A binder for this site had to solve a mixed chemical problem: covering hydrophobic side chains on strands and helices while accommodating the lysines, arginines and glutamates among them. The target was a protein from Aquificales containing the N-terminal domain of the ATP synthase F1 delta/epsilon subunit, and the binder was a 77-residue minibinder. All structures and binding effects described here were predicted by models, not measured.

Target sequence: MRYLELKLITPELEKSLRIKFISLEDKLGSFSIFPNHTKFITELIRSIGHFIDERNDFFYIAHDHGFLKVEKNVVLIVTRAVVIGKSVEELKEELNEKLKRITTYERDLRKSIETFEKVILKRLAEIEKGE

Starting binder sequence: MSKKTKEDILDLIVDFAFERAKERGMSKEELLESAKTTLKILLAKFANENFDDEEVDELIEELYEKLKNSEEFKEYL

A model of the two together, with the target as the first chain:
Amino acid sequence: MRYLELKLITPELEKSLRIKFISLEDKLGSFSIFPNHTKFITELIRSIGHFIDERNDFFYIAHDHGFLKVEKNVVLIVTRAVVIGKSVEELKEELNEKLKRITTYERDLRKSIETFEKVILKRLAEIEKGE
Amino acid sequence: MSKKTKEDILDLIVDFAFERAKERGMSKEELLESAKTTLKILLAKFANENFDDEEVDELIEELYEKLKNSEEFKEYL
Repeated sequence: MRYLELKLITPELEKSLRIKFISLEDKLGSFSIFPNHTKFITELIRSIGHFIDERNDFFYIAHDHGFLKVEKNVVLIVTRAVVIGKSVEELKEELNEKLKRITTYERDLRKSIETFEKVILKRLAEIEKGE
Repeated sequence: MSKKTKEDILDLIVDFAFERAKERGMSKEELLESAKTTLKILLAKFANENFDDEEVDELIEELYEKLKNSEEFKEYL
């Protein structure tokens, strides 16, 4: 039996399912992952891919920009939002609605981003002064 | 966030740090800074929890431990 574990991590969701293969897209184009794929990492663009599950059912998967890691037959996707279904039109709408709801969580983390920016600017100033 | 999810995210950051370091010819020090930057970006964009500065510092230390103890880091020179 040759299967992948598709593992999806978002702020609201941790989901794992068995699939036969998945097709996705990064900035260089579309690609497919089959079982026994070598270790591979890339950044996914916001797009719609597809997979065949363990029961031979076809699904679309819509997701935001994210991170992909393939290792030991695990396809790990870390992104802000992911939706799975049979209709491209419905998935586009559902993904957009999910992304609207996520902005609250990004605001709660803004303090950390602003602190990070200040640390970077301070370190650049220290480097320029030789400190 | 579950312990397993945290582990998966930290491992992802480690893998991305080494890929970027090889691609750009980073020093070990630059590799560690790159990993910290990626963690903070992920916390800001993908976590739905409110992390205070102490929690972020603990995650950075855990990330540094994972990096420094990896075989890839020991061989990176």

Each round mutated the parent sequence, meaning the best design up to that point.

## Round 1: S2->K

Under S2->K, predicted binding was essentially unaffected. The binder's N-terminal serine had only grazed target E14, whereas lysine packed against it and formed a salt bridge. Binder F16 meanwhile lost its packing on target E43, and the parent sequence was retained.

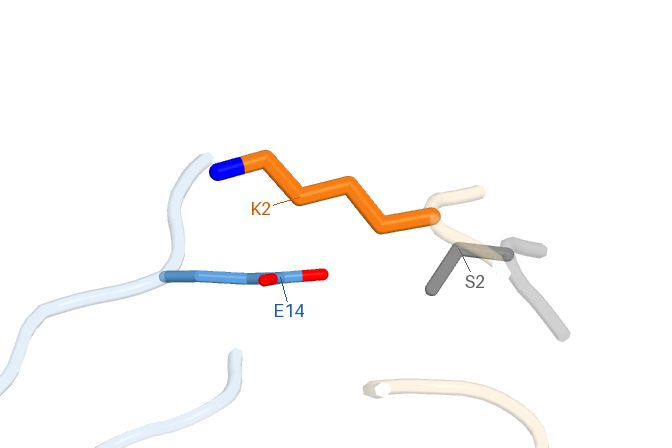
S2->K beside target E14, with the old side chain in gray, the new one in orange and target residues in blue. The close-ups each come from a single predicted structure, whose polar contacts are dashed; the text counts only contacts that most of the models share.

## Round 2: L12->P

According to the model, L12->P appeared to compromise binding. The leucine, in the binder's first helix, had rested on target F67 and K69, and the variant could not be placed reliably. Proline probably both removed that packing and distorted the helix, since it lacks a backbone NH.

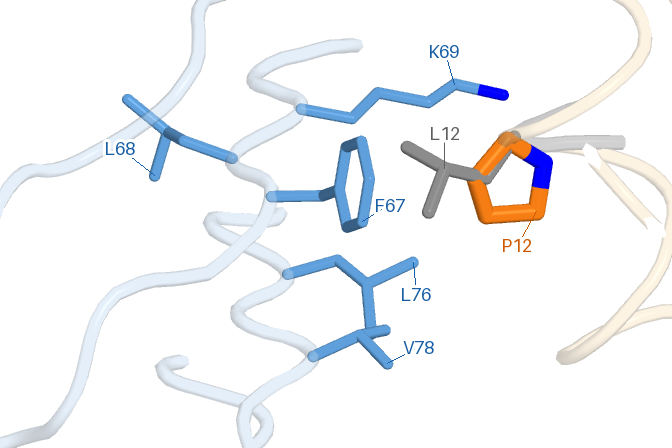
L12->P overlaid on the earlier pose, near target F67, K69 and L76.

## Round 3: E49->Q

With E49->Q applied, binding was expected to persist about unchanged. This loop glutamate had no lasting contact with the target, and glutamine merely brushed target P11, so the charge seemed to matter little.

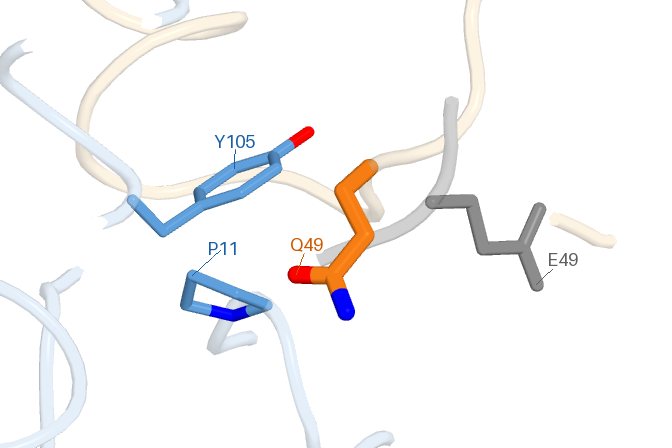
E49->Q with target P11 and Y105.

## Round 4: T37->G

Benchmarked against the parent sequence, T37->G ranked about equally for predicted binding. The binder's second helix lost the threonine's packing on target F116, while binder S2 gained a hydrogen bond to target E14. The threonine contact appeared dispensable in this pose.

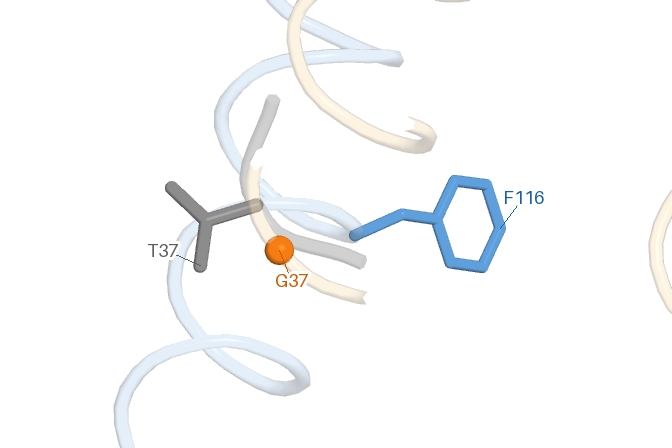
T37->G with target F116.

## Round 5: F16->Y

For F16->Y, the computed verdict was little change in binding. The first-helix phenylalanine had packed on target I41, T42, E43 and F67. Tyrosine kept I41 and F67 and hydrogen-bonded to E43, but binder R20 lost its salt bridge to that glutamate and binder D15 left target I41. Gains and losses may have cancelled.

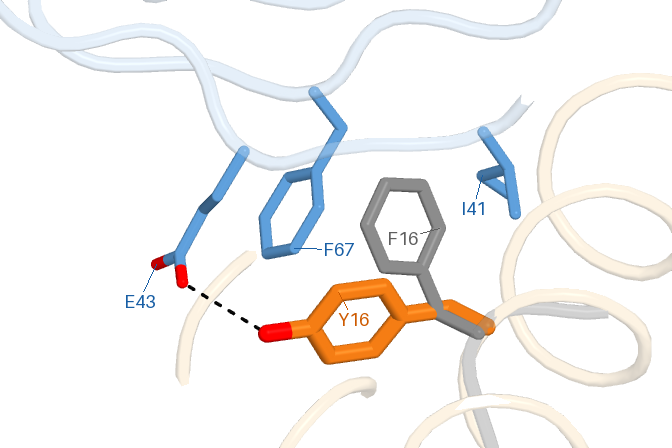
F16->Y with target I41, E43 and F67.

## Round 6: D8->E, D11->S, E33->I and E49->D

The variant combining D8->E, D11->S, E33->I and E49->D seemingly had lower predicted affinity. It adopted no dependable pose. Binder D8 had formed a salt bridge with target K7, D11 had grazed target K69, and the other two had no stable contacts. Disturbing the acids facing those lysines was a plausible cause, though none was tested alone.

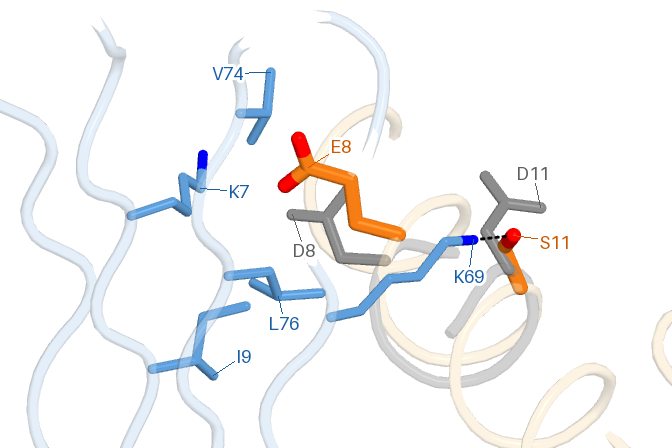
D8->E and D11->S near target K7, I9 and K69.

## Round 7: L12->I, F16->Q, F46->A and N48->K

Under L12->I, F16->Q, F46->A and N48->K together, modelled binding was worse. The pose became uncertain. All four original residues had packed on the target: L12 and F16 around F67, F46 on T79 and R80, and N48 on P11 and Y105. Removing two aromatic rings probably cost buried surface, but blame could not be apportioned.

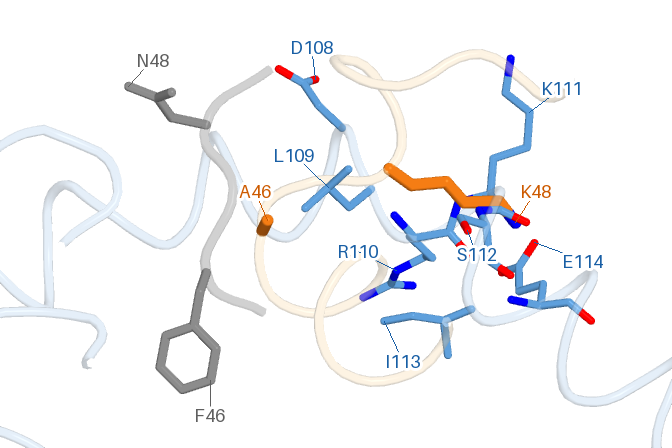
F46->A and N48->K overlaid on the earlier pose, with target residues D108 to E114.

## Round 8: A44->V

By prediction, A44->V appeared neutral. The second-helix alanine had packed on target L109, whereas valine held no consistent contact, and binder S2 gained a hydrogen bond to target E14. The extra bulk brought no evident benefit.

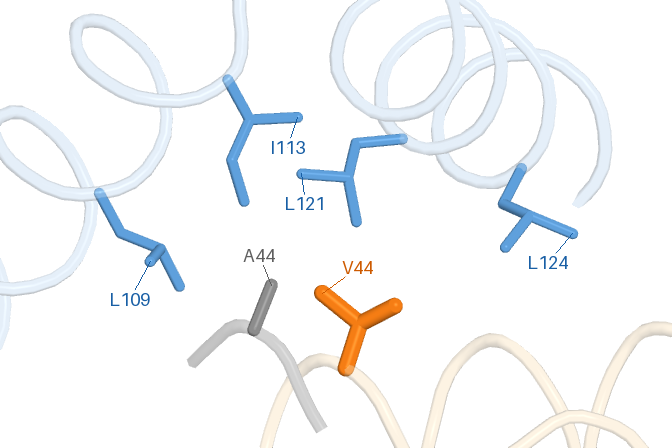
A44->V with target L109, I113, L121 and L124.

## Round 9: L43->I

When L43->I was applied, binding was expected to stay much the same. Neither isomer engaged the target steadily from this second-helix position, and the starting design remained the parent sequence.

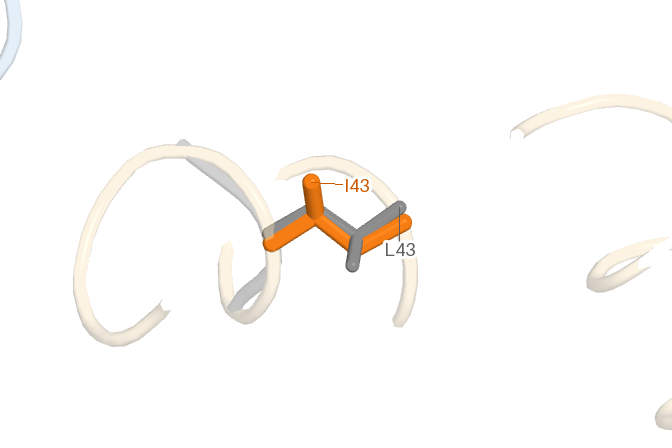
L43->I, with no target residue near enough to be drawn.

## Round 10: F16->Y, T37->N, K45->M and N48->T

Against the parent sequence, the combination of F16->Y, T37->N, K45->M and N48->T ranked far higher for predicted binding. The pose shifted. Binder K45 had only skimmed target R80 and E106, but methionine packed on target F67, T79 and R80, and binder T38 also reached F67. Y16 repeated the gains and losses of round 5, N37 gave up target F116, and T48 kept only a slight touch on target P11.

Replacing a positive charge near an arginine with a flexible nonpolar chain offered a reasonable explanation, especially as F16->Y alone had been neutral, but K45->M was never isolated. All four mutations were carried forward.

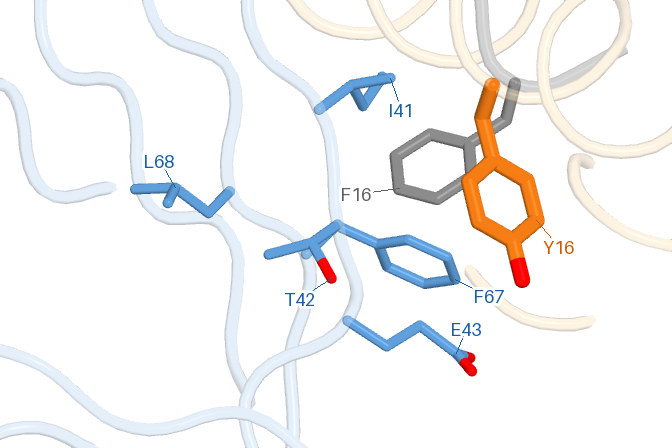
F16->Y with target I41, T42, E43 and F67.

## Round 11: K4->Y

The computed verdict on K4->Y was much weaker binding. This first-helix lysine had made only marginal contact with target K7, yet tyrosine left the binder without a credible pose. The contacts did not explain the loss.

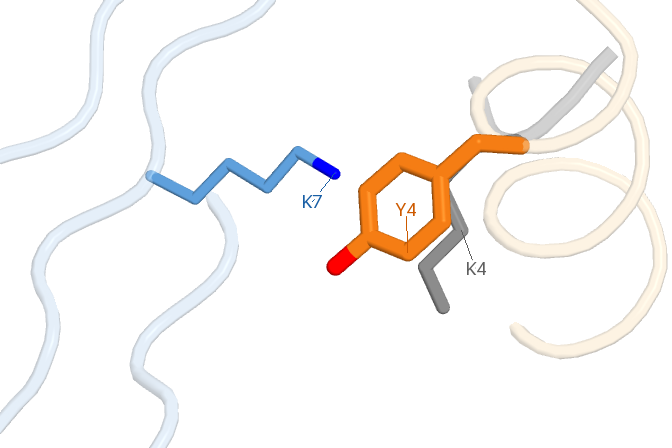
K4->Y overlaid on the earlier pose, beside target K7.

## Round 12: F46->M

The F46->M variant's predicted affinity was seemingly far higher. In the shifted pose, the second-helix phenylalanine had packed on target I9, T10, P11 and V78, and methionine kept all but V78. Elsewhere, binder R20 gained a salt bridge to target E117, and binder R24 and M26 packed on target L121 and I120, respectively. The slimmer, more pliable side chain may have let the binder settle against the target's helical surface. This variant became the parent sequence.

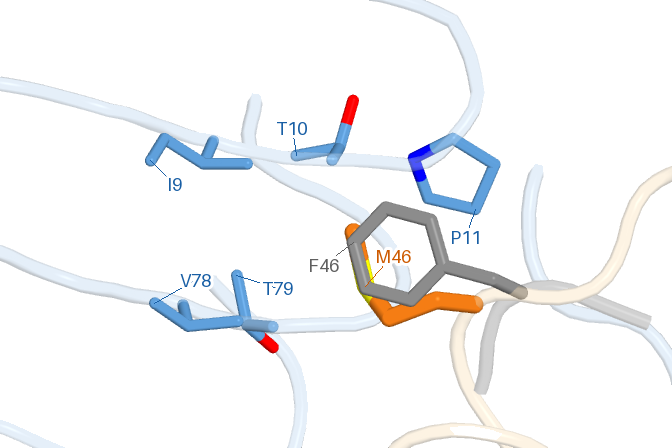
F46->M with target I9, T10, P11, V78 and T79.

## Round 13: A44->M

Under A44->M, modelled binding was far worse. Alanine had by now come to lie against target Y105 and E106, whereas methionine only grazed target E106 and R110. The pose moved, binder L12 left target I41, and binder R20 and R24 lost their salt bridges to target E117. The long side chain probably did not fit.

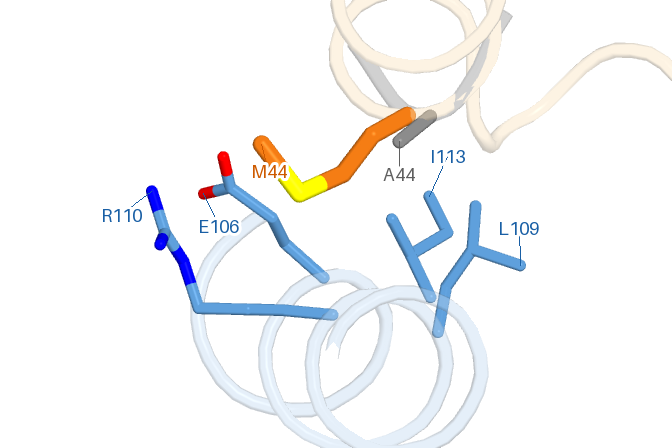
A44->M with target E106, L109, R110 and I113.

## Round 14: A44->R

According to the model, A44->R appeared to weaken binding. Arginine gave up the alanine's packing and scarcely reached target E106, despite their opposite charges. Binder R24 lost target E117 and L121, and binder M26 lost target I120, again suggesting too little room.

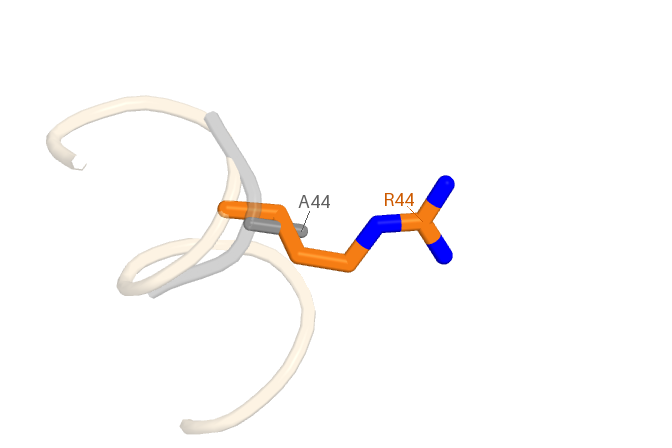
A44->R, with no target residue near enough to be drawn.

## Round 15: A44->G

With A44->G applied, binding was expected to weaken greatly. Glycine made no lasting contact and the pose shifted: binder K36 and K40 gained packing on target F116 and I113, but both salt bridges to target E117 and the packing on L121 disappeared. In this pose, alanine's methyl group apparently filled a tight space while favoring the helix. Valine had been tolerated, but only before the shift of round 10.

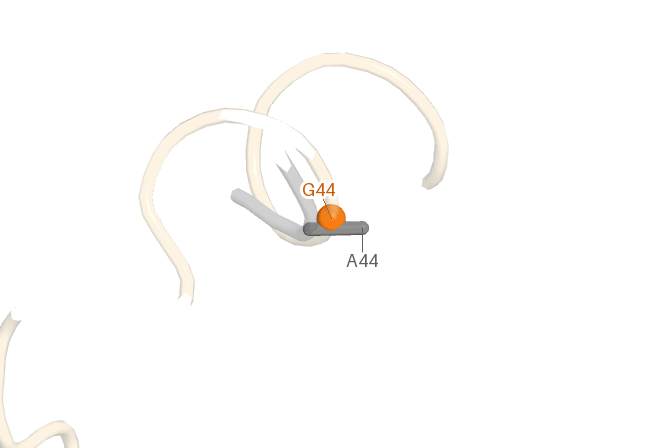
A44->G, with no target residue near enough to be drawn.

## Round 16: L42->I

Benchmarked against the parent sequence, L42->I ranked higher for predicted binding. The second-helix residue kept target F67 but released target V78, while the binder's I9 gained packing on the target's I9. The altered branching may have seated the binder more snugly on the strands, and the mutation was carried forward.

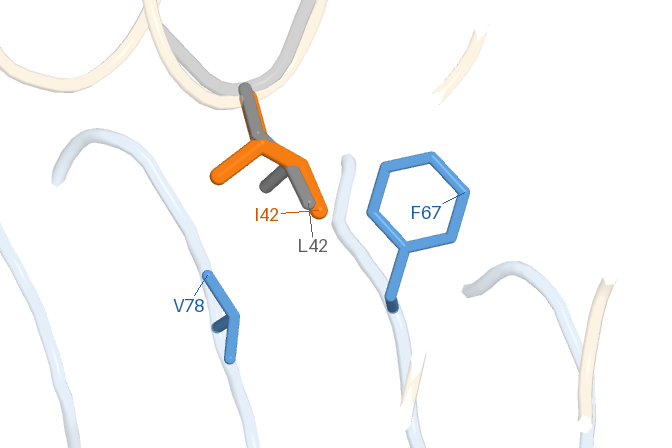
L42->I with target F67 and V78.

## Round 17: G25->H

For G25->H, the computed verdict was roughly unchanged binding. The loop glycine had brushed target R123, and histidine packed on target L124. This peripheral contact apparently added little, and the mutation was not kept.

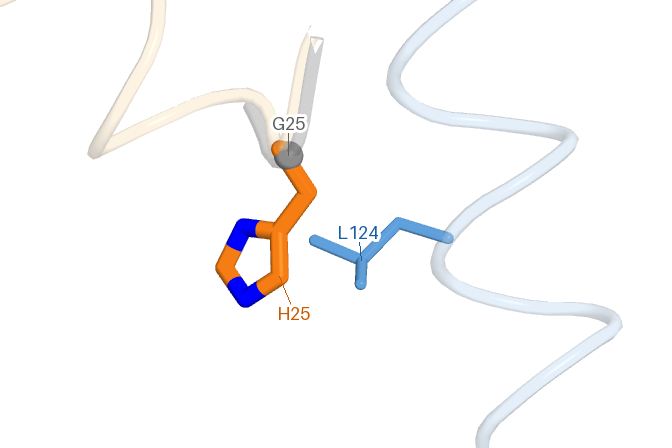
G25->H with target L124.

## Round 18: D15->W, Y16->L, K40->Y and M46->Y

The variant carrying D15->W, Y16->L, K40->Y and M46->Y seemingly had far lower predicted affinity. No reliable pose emerged. The mutations removed D15's salt bridges to target K39 and K69 and Y16's hydrogen bond to target E43, and put rings where K40 had met target L109 and M46 had met target I9, T10 and P11. Lost polar pairing and crowding could both have contributed.

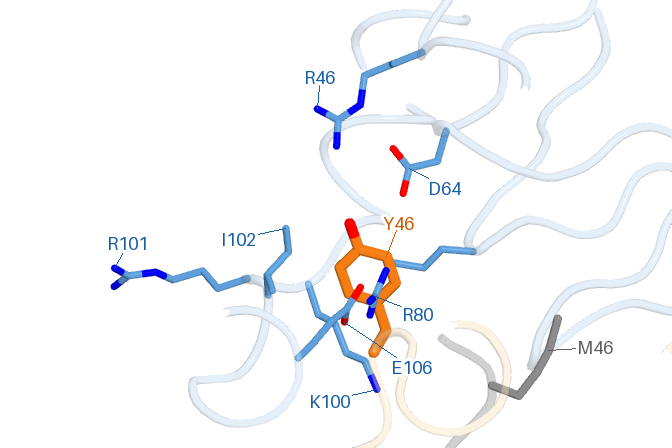
M46->Y overlaid on the earlier pose, with target residues including R80, I102 and E106.

## What the predictions favored

The best design came from round 16 and carried F16->Y, T37->N, L42->I, K45->M, F46->M and N48->T. It ranked far above the start in predicted binding, with a confidently modelled interface.

Final binder sequence: MSKKTKEDILDLIVDYAFERAKERGMSKEELLESAKNTLKIILAMMATENFDDEEVDELIEELYEKLKNSEEFKEYL

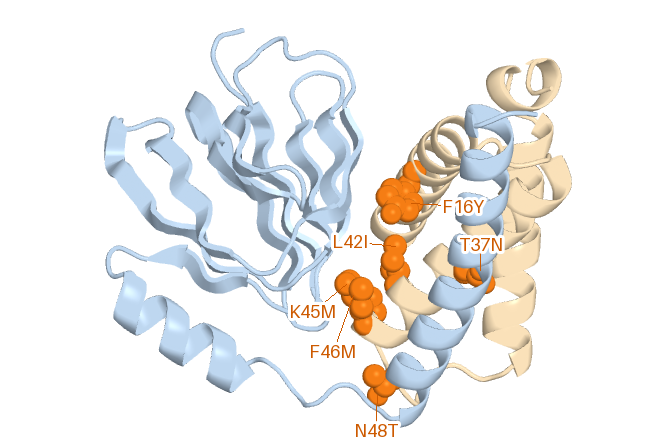
The final complex, with the target in pale blue, the binder in pale orange and side chains differing from the start as orange spheres.

The predictions favored nonpolar coverage of the target's strands, with binder L12, Y16, T38 and I42 converging on target F67. Methionine was preferred to phenylalanine at binder position 46, over target I9, T10 and P11, while M45, against target T79, belonged to a favorable group of mutations. On the target's helical surface, the models placed binder I41 against L109 and I113 and binder M26 against I120, and preferred alanine at binder position 44, facing Y105 and E106.

Complementary charges bordered this packing: binder D8 with target K7, D15 with target K39 and K69, and R20 and R24 with target E117. The predictions argued against proline at binder position 12, tyrosine at 4, and glycine or long side chains at 44. Less specifically, they disfavored combined mutations that altered the first helix's acids or stripped the aromatic ring from position 16.